# Minibinder design against a Eubacteriales core-binding domain protein

The target is a core-binding (CB) domain-containing protein from Eubacteriales, possibly a single domain of it. Its site combines a helical face of small polar and hydrophobic residues with loops, one rich in arginine and lysine.

Target sequence: MTKEEVLSKLMFDVELKGLSKNTKDEYYSRVKSYQNHYNKPATELGEEDIREFLRYLTTEKKLASASVNTYNSALRFLYGVTLNIKLNLRQIPRHRKQRKFPDI

Starting binder, 81 residues: MISLKEFKKELYKKMQEFLEENGEEEFDEEVEFFFYILQLDYLLDVLAENPSLDRDKFLEEYFNWFDDAEDKAIEEYREKQ

This is the structural model for those sequences.
Amino acid sequence: MTKEEVLSKLMFDVELKGLSKNTKDEYYSRVKSYQNHYNKPATELGEEDIREFLRYLTTEKKLASASVNTYNSALRFLYGVTLNIKLNLRQIPRHRKQRKFPDI
Amino acid sequence: MISLKEFKKELYKKMQEFLEENGEEEFDEEVEFFFYILQLDYLLDVLAENPSLDRDKFLEEYFNWFDDAEDKAIEEYREKQ
Repeated sequence: MTKEEVLSKLMFDVELKGLSKNTKDEYYSRVKSYQNHYNKPATELGEEDIREFLRYLTTEKKLASASVNTYNSALRFLYGVTLNIKLNLRQIPRHRKQRKFPDI
Repeated sequence: MISLKEFKKELYKKMQEFLEENGEEEFDEEVEFFFYILQLDYLLDVLAENPSLDRDKFLEEYFNWFDDAEDKAIEEYREKQ
């Protein structure tokens, strides 16, 4: 698949899920940025490339945590829904407050 | 579009219902991601309708609330067991 074919399929799947136009535009923008960063279609990239891209956004572009999380959301949707590839979500955690330890 | 306050109330209720029906072990990162997509979809519409809001600040404040709400829902579920 080309970069454009990936984006077209993503847009179809976002519409099929009944998500808003604003989410459609957001996911388009985030996935386009990801593919352009590597100059490769997402089908040639994987979990480790996601990790490096999110690190780049956080540490080099210094995006706010909520903004990095929108990229994470878009990429999880892309691989899980559009490409039907199960990611190890422990390897691509979103930014969040540290969980309290459970009482044992 | 429902208010932010009402949306938070309904989302918390959905988390409670999920935990009661399925238990804590099924409330993993994939389920959390589903709730994240649902919220983000609503929040992006709020931002579009309120262009004076600072996007990063608004989203950060909301997701700080969500992180606390998720932890609270799990704690309440555990106390009932």

The binder meets the site through its second and third helices. All complexes here are computed models, and the binding outcomes are predictions drawn from them. Each trial alters the parent, the best design so far, which stays in place unless a replacement is stated.

## Trial 1: Asp41Asn/Asp45Ser/Phe66Trp

Binder Asp41 rests against target Leu19 and hydrogen-bonds to Ser20 and Thr23. Binder Asp45 bonds to target Ser20 and Asn22, and Phe66 touches target Arg94. The variant is predicted to bind much more weakly. It has no reliable placement, so disruption of the polar network is only a possible cause.

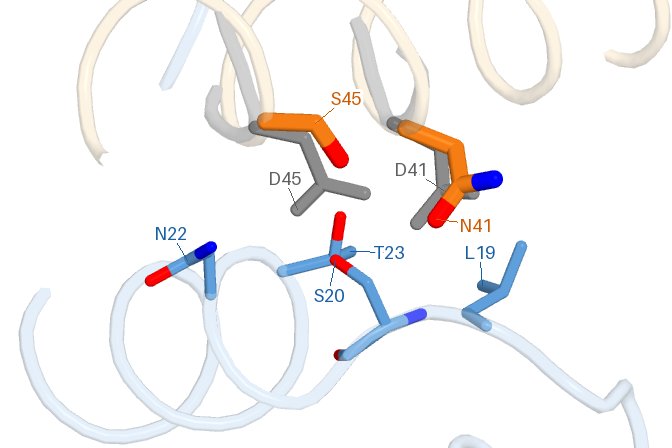
Asp41Asn/Asp45Ser laid onto the parent's pose, with old side chains gray, new ones orange, and target Leu19, Ser20, Asn22 and Thr23 blue. Each close-up shows one of several predicted models, with close polar atoms joined by dashes; some don't hold up in repeat predictions, and the text doesn't count them.

## Trial 2: Glu29Arg/Glu70Ile/Arg78Met

Binder Glu29 contacts target Leu89 and the Arg90 backbone, Glu70 forms salt bridges with target Arg94, Arg96 and Arg99, and Arg78 grazes target Pro102. Predicted affinity is far lower. The replacements make marginal contact at most. Removing acids beside a basic surface may contribute, but no substitution is isolated.

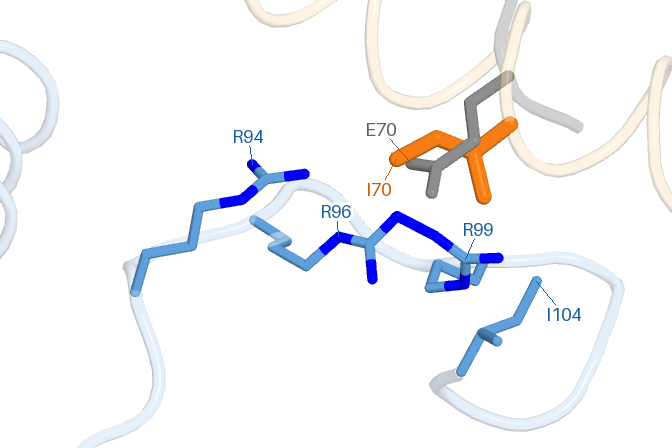
Glu70Ile beside target Arg94, Arg96 and Arg99.

## Trial 3: Glu29Asp/Ala48Lys

Binder Glu29 meets target Leu89 and Arg90, while Ala48 just reaches target Asn22. The modelled interaction gets much weaker. Yet Asp29 forms a salt bridge with target Arg90, and Lys48 lies against target Asn22, so the contacts do not explain the loss.

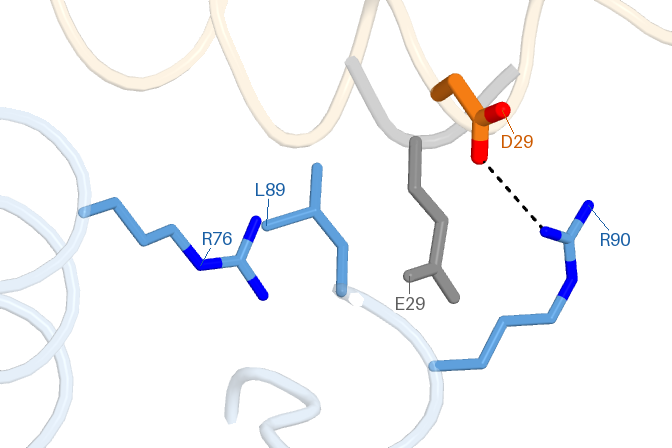
Glu29Asp with target Arg76, Leu89 and Arg90.

## Trial 4: Glu70Tyr/Asp71Trp

Both acids, on binder helix 3, pair with target Arg96 and Arg99, and Glu70 also with target Arg94. Predicted affinity is about unchanged. Tyr70 makes no lasting contact and Trp71 only brushes target Arg96. The lost salt bridges may be worth little, as is common where water competes for the charges.

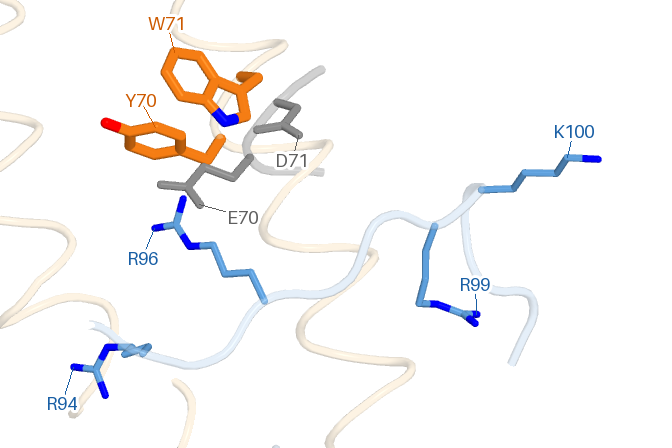
Glu70Tyr/Asp71Trp near target Arg94, Arg96, Arg99 and Lys100.

## Trial 5: Asp41Glu/Glu60Tyr

Binder Asp41 hydrogen-bonds to target Ser20 and Thr23, and Glu60 skims target Ala66. Predicted binding is much weaker, and no dependable pose emerges. Glutamate keeps the charge but may be too long for those bonds, although Tyr60 could also be responsible.

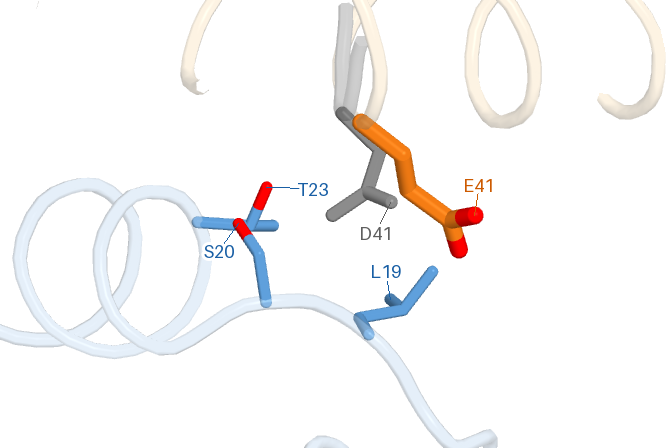
Asp41Glu laid onto the parent's pose, with target Leu19, Ser20 and Thr23.

## Trial 6: Asp45Gly/Leu59Val

Binder Asp45 bonds to target Ser20 and Asn22, and Leu59 sits against target Ala66. This design is predicted to bind more weakly. Val59 keeps its contact, but Gly45 loses the hydrogen bonds. That loss, perhaps with glycine's tendency to loosen helices, is a plausible cause.

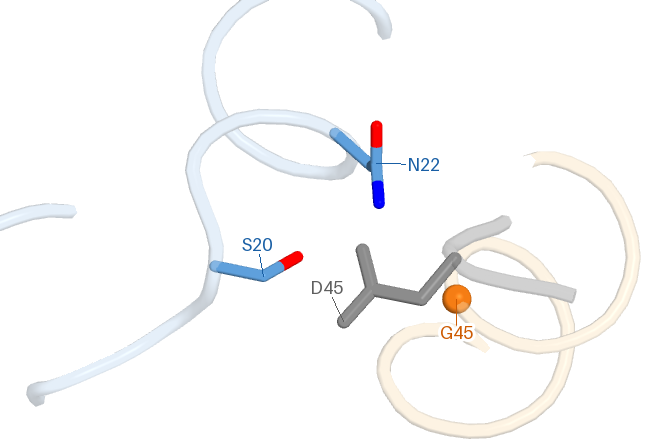
Asp45Gly opposite target Ser20 and Asn22.

## Trial 7: Tyr12Phe/Glu29Asp/Leu44Phe

Binder Tyr12 has no stable target contact, Glu29 meets target Leu89 and Arg90, and Leu44 lies on target Asn22, Thr23 and Glu26. The modelled interaction gets stronger, and this becomes the parent. Phe44 keeps leucine's contacts and adds target Tyr27 and Thr70, while Phe12 and Asp29 make little or no contact. The larger ring probably fills the space between target helices better, though it is not tested alone.

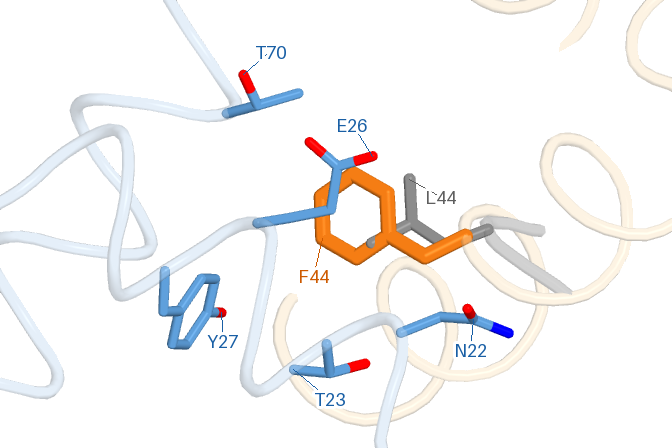
Leu44Phe among target Asn22, Thr23, Glu26, Tyr27 and Thr70.

## Trial 8: Asp41Ala/Asp54Asn/Phe63Tyr

Binder Asp41 bonds to target Ser20 and Thr23, loop residue Asp54 has no steady partner, and Phe63 now touches target Ala66. Predicted affinity falls sharply, leaving the pose uncertain. Alanine cannot make side-chain hydrogen bonds, which may matter, but the other substitutions cannot be excluded.

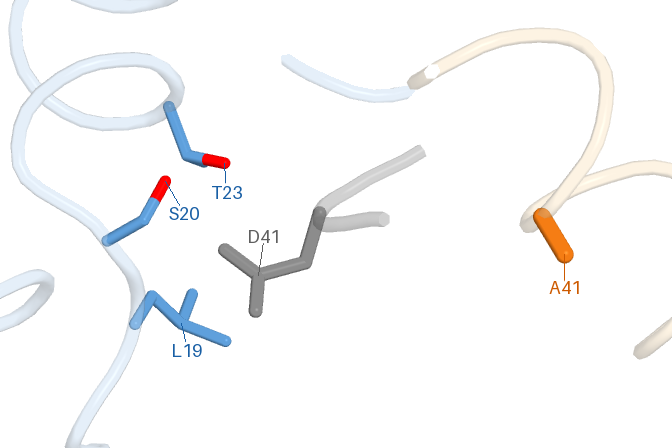
Asp41Ala laid onto the parent's pose, with target Leu19, Ser20 and Thr23.

## Trial 9: Phe34Asp/Leu40Glu/Ala48Lys

On binder helix 2, Phe34 makes no lasting contact, Leu40 rests on target Thr70, and Ala48 grazes target Asn22. The variant is predicted to bind more tightly and becomes the parent. Asp34 pairs with target Lys17, Glu40 hydrogen-bonds to target Ser73, and Lys48 settles against target Asn22. A better match to these polar groups may explain the gain, with the credit unresolved.

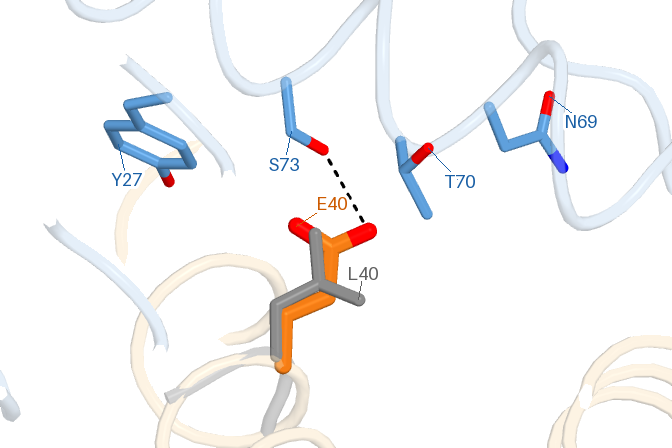
Leu40Glu with target Tyr27, Asn69, Thr70 and Ser73.

## Trial 10: Phe33Met/Leu59Val/Glu60Lys

Binder Phe33 lies against target Arg76 and Phe77, while Leu59 and Glu60 lightly touch target Ala66. The modelled interaction gets far weaker. Met33 loses target Phe77, Val59 sits against target Ala66, and Lys60 stays peripheral. Lost aromatic packing and added positive charge near a basic target are both possible causes.

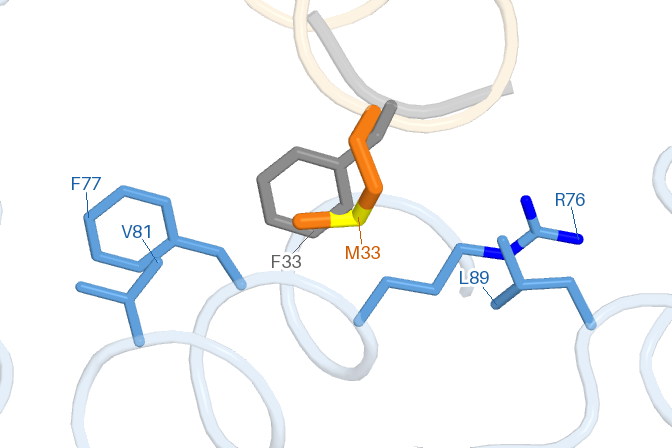
Phe33Met beside target Arg76, Phe77, Val81 and Leu89.

## Trial 11: Glu32Tyr/Asp41Asn/Asp45Ser

Binder Glu32 pairs with target Arg94, while Asp41 and Asp45 engage target Ser20 and its neighbours. Predicted affinity is lower. Asn41 preserves aspartate's contacts, but Ser45 bonds only to target Asn22 and Tyr32 loses the salt bridge. The hydrogen bonds at position 41 thus appear possible without charge, and the cost could arise at any of these positions.

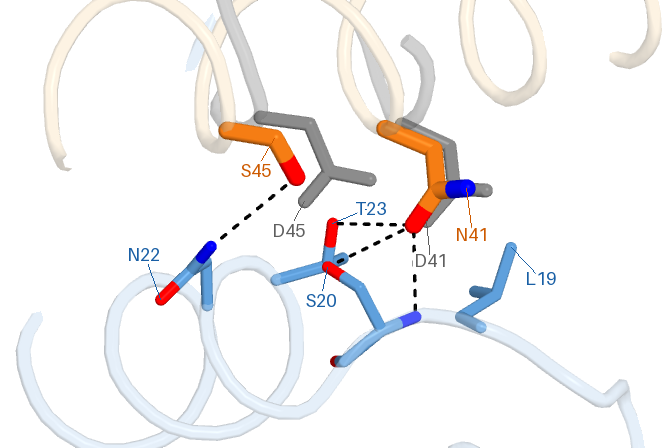
Asp41Asn/Asp45Ser with target Leu19, Ser20, Asn22 and Thr23.

## Trial 12: Phe33Tyr/Asp45Glu/Glu70Asn

Binder Phe33 contacts target Arg76 and Phe77, Asp45 bonds to target Ser20 and Asn22, and Glu70 now only brushes target Arg96. The design is predicted to bind much more weakly. Tyr33 retains the packing, Glu45 touches target Ser20 without hydrogen bonding, and Asn70 is disengaged. The longer acid may fit poorly, or the added hydroxyl may be costly to bury.

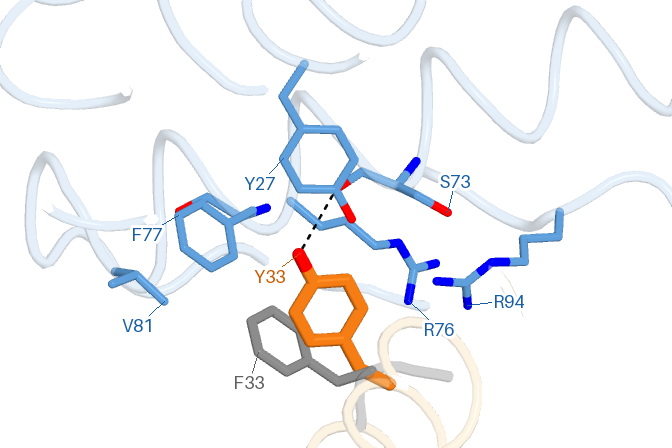
Phe33Tyr near target Ser73, Arg76 and Phe77.

## Trial 13: Asp28Lys/Arg55Thr/Asp68Gly

Binder Arg55 forms a salt bridge with target Glu26, close to the like charge of target Arg30. Binder Asp28 and Asp68 lack steady partners. Predicted affinity is much lower. None of the replacements holds a target contact. Losing the bridge may matter, as may placing glycine within helix 3.

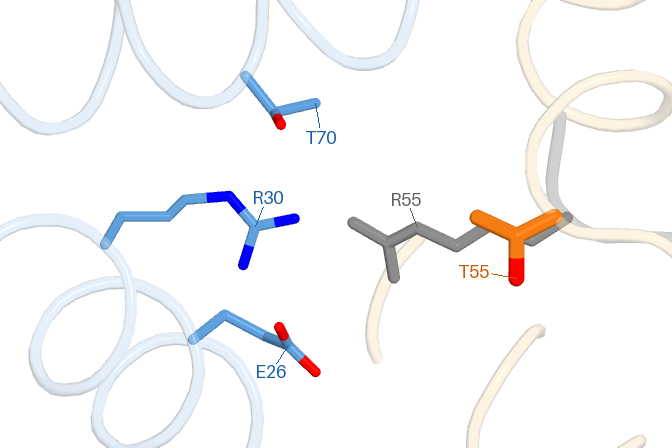
Arg55Thr with target Glu26, Arg30 and Thr70.

## Trial 14: Leu59Ile/Glu60Lys

Both binder residues skim target Ala66, and Leu59 also grazes target Thr70. The modelled interaction gets weaker. Ile59 sits against target Ala66 and Lys60 remains marginal, so the contacts offer no clear reason. A β-branched residue in the helix or the charge reversal could be unfavorable.

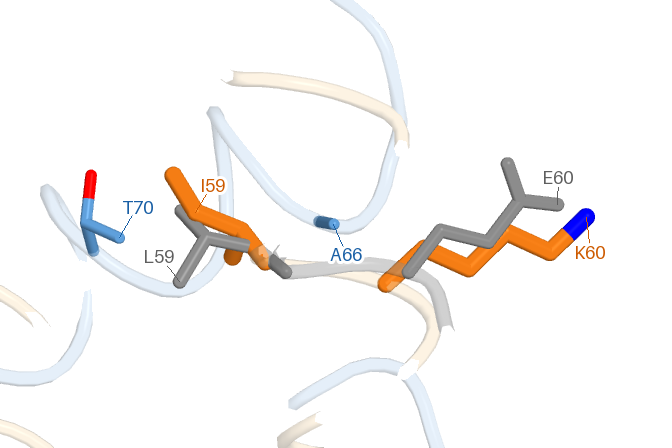
Leu59Ile/Glu60Lys beside target Ala66 and Thr70.

## Trial 15: Glu40Asn/Asp68Glu/Asp71Gln

Binder Glu40 bonds to target Ser73, Asp68 has no stable contact, and Asp71 pairs with target Arg99. Predicted binding is far weaker. Asn40 bonds to target Tyr27 and Ser73, Glu68 stays unengaged, and binder positions 71 and 34 lose their salt bridges. Reduced negative charge may outweigh the added hydrogen bonding.

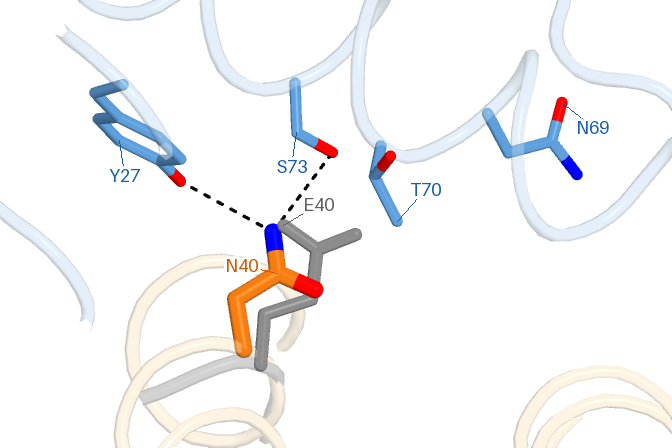
Glu40Asn among target Tyr27, Asn69, Thr70 and Ser73.

## Trial 16: Glu26Lys/Gln39Leu

Neither binder Glu26, in a loop, nor Gln39, in helix 2, makes steady contact with the target. Predicted affinity is higher, and both substitutions are kept. Neither new residue engages the target, so the contacts leave the gain unexplained. An effect on the binder's own fold is possible.

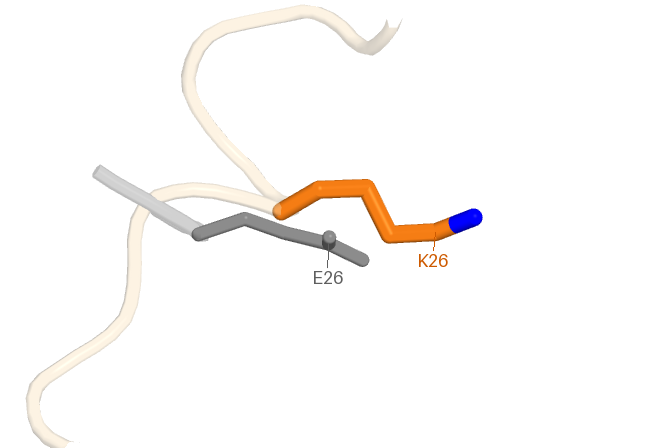
Binder Glu26Lys, with no target residue close enough to draw.

## The resulting design

The best design is that of trial 16, predicted to bind far more tightly than the start. It carries Tyr12Phe/Glu26Lys/Glu29Asp/Phe34Asp/Gln39Leu/Leu40Glu/Leu44Phe/Ala48Lys.

Final sequence: MISLKEFKKELFKKMQEFLEENGEEKFDDEVEFDFYILLEDYLFDVLKENPSLDRDKFLEEYFNWFDDAEDKAIEEYREKQ

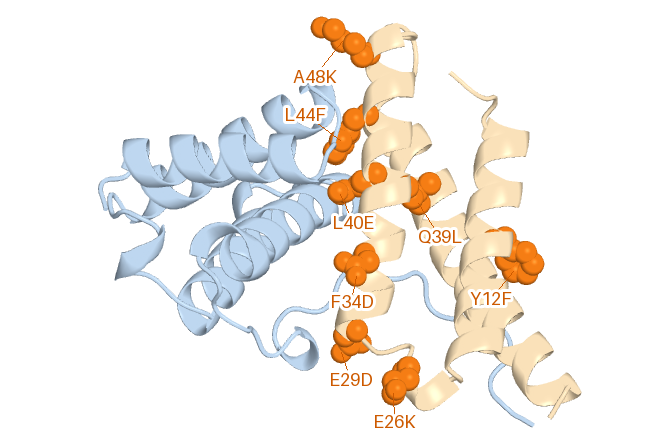
The final complex, with the target pale blue, the binder pale orange, and side chains that differ from the start as orange spheres.

## What this target wants

The predictions favor a helix 2 that combines aromatic packing with well-placed acids. Binder Phe33 covers target Ser73, Arg76 and Phe77, and Phe44 spans target Asn22, Thr23, Glu26 and Thr70. Binder Glu40 bonds to target Tyr27 and Ser73, while the short acids Asp41 and Asp45 suit target Ser20, Asn22 and Thr23.

On helix 3, the favored design pairs Arg55 with target Glu26, bonds Asp56 to target Ser67, and rests Phe63 on target Ala66, Asn69 and Thr70. Binder Glu32, Asp67 and Asp71 meet the target's basic loop, although the acids at 70 and 71 can be replaced together with little predicted change.

Every variant altering binder position 33, 41, 45, 55, 59 or 60 is predicted to bind more weakly. The models therefore argue against replacing Phe33 or Arg55, resizing or neutralizing Asp41 and Asp45, β-branching at 59, and lysine at 60. These are inferences from grouped substitutions, and context matters: Glu29Asp and Ala48Lys sharply lower predicted affinity together in the starting design, yet both belong to the binder the predictions favor most.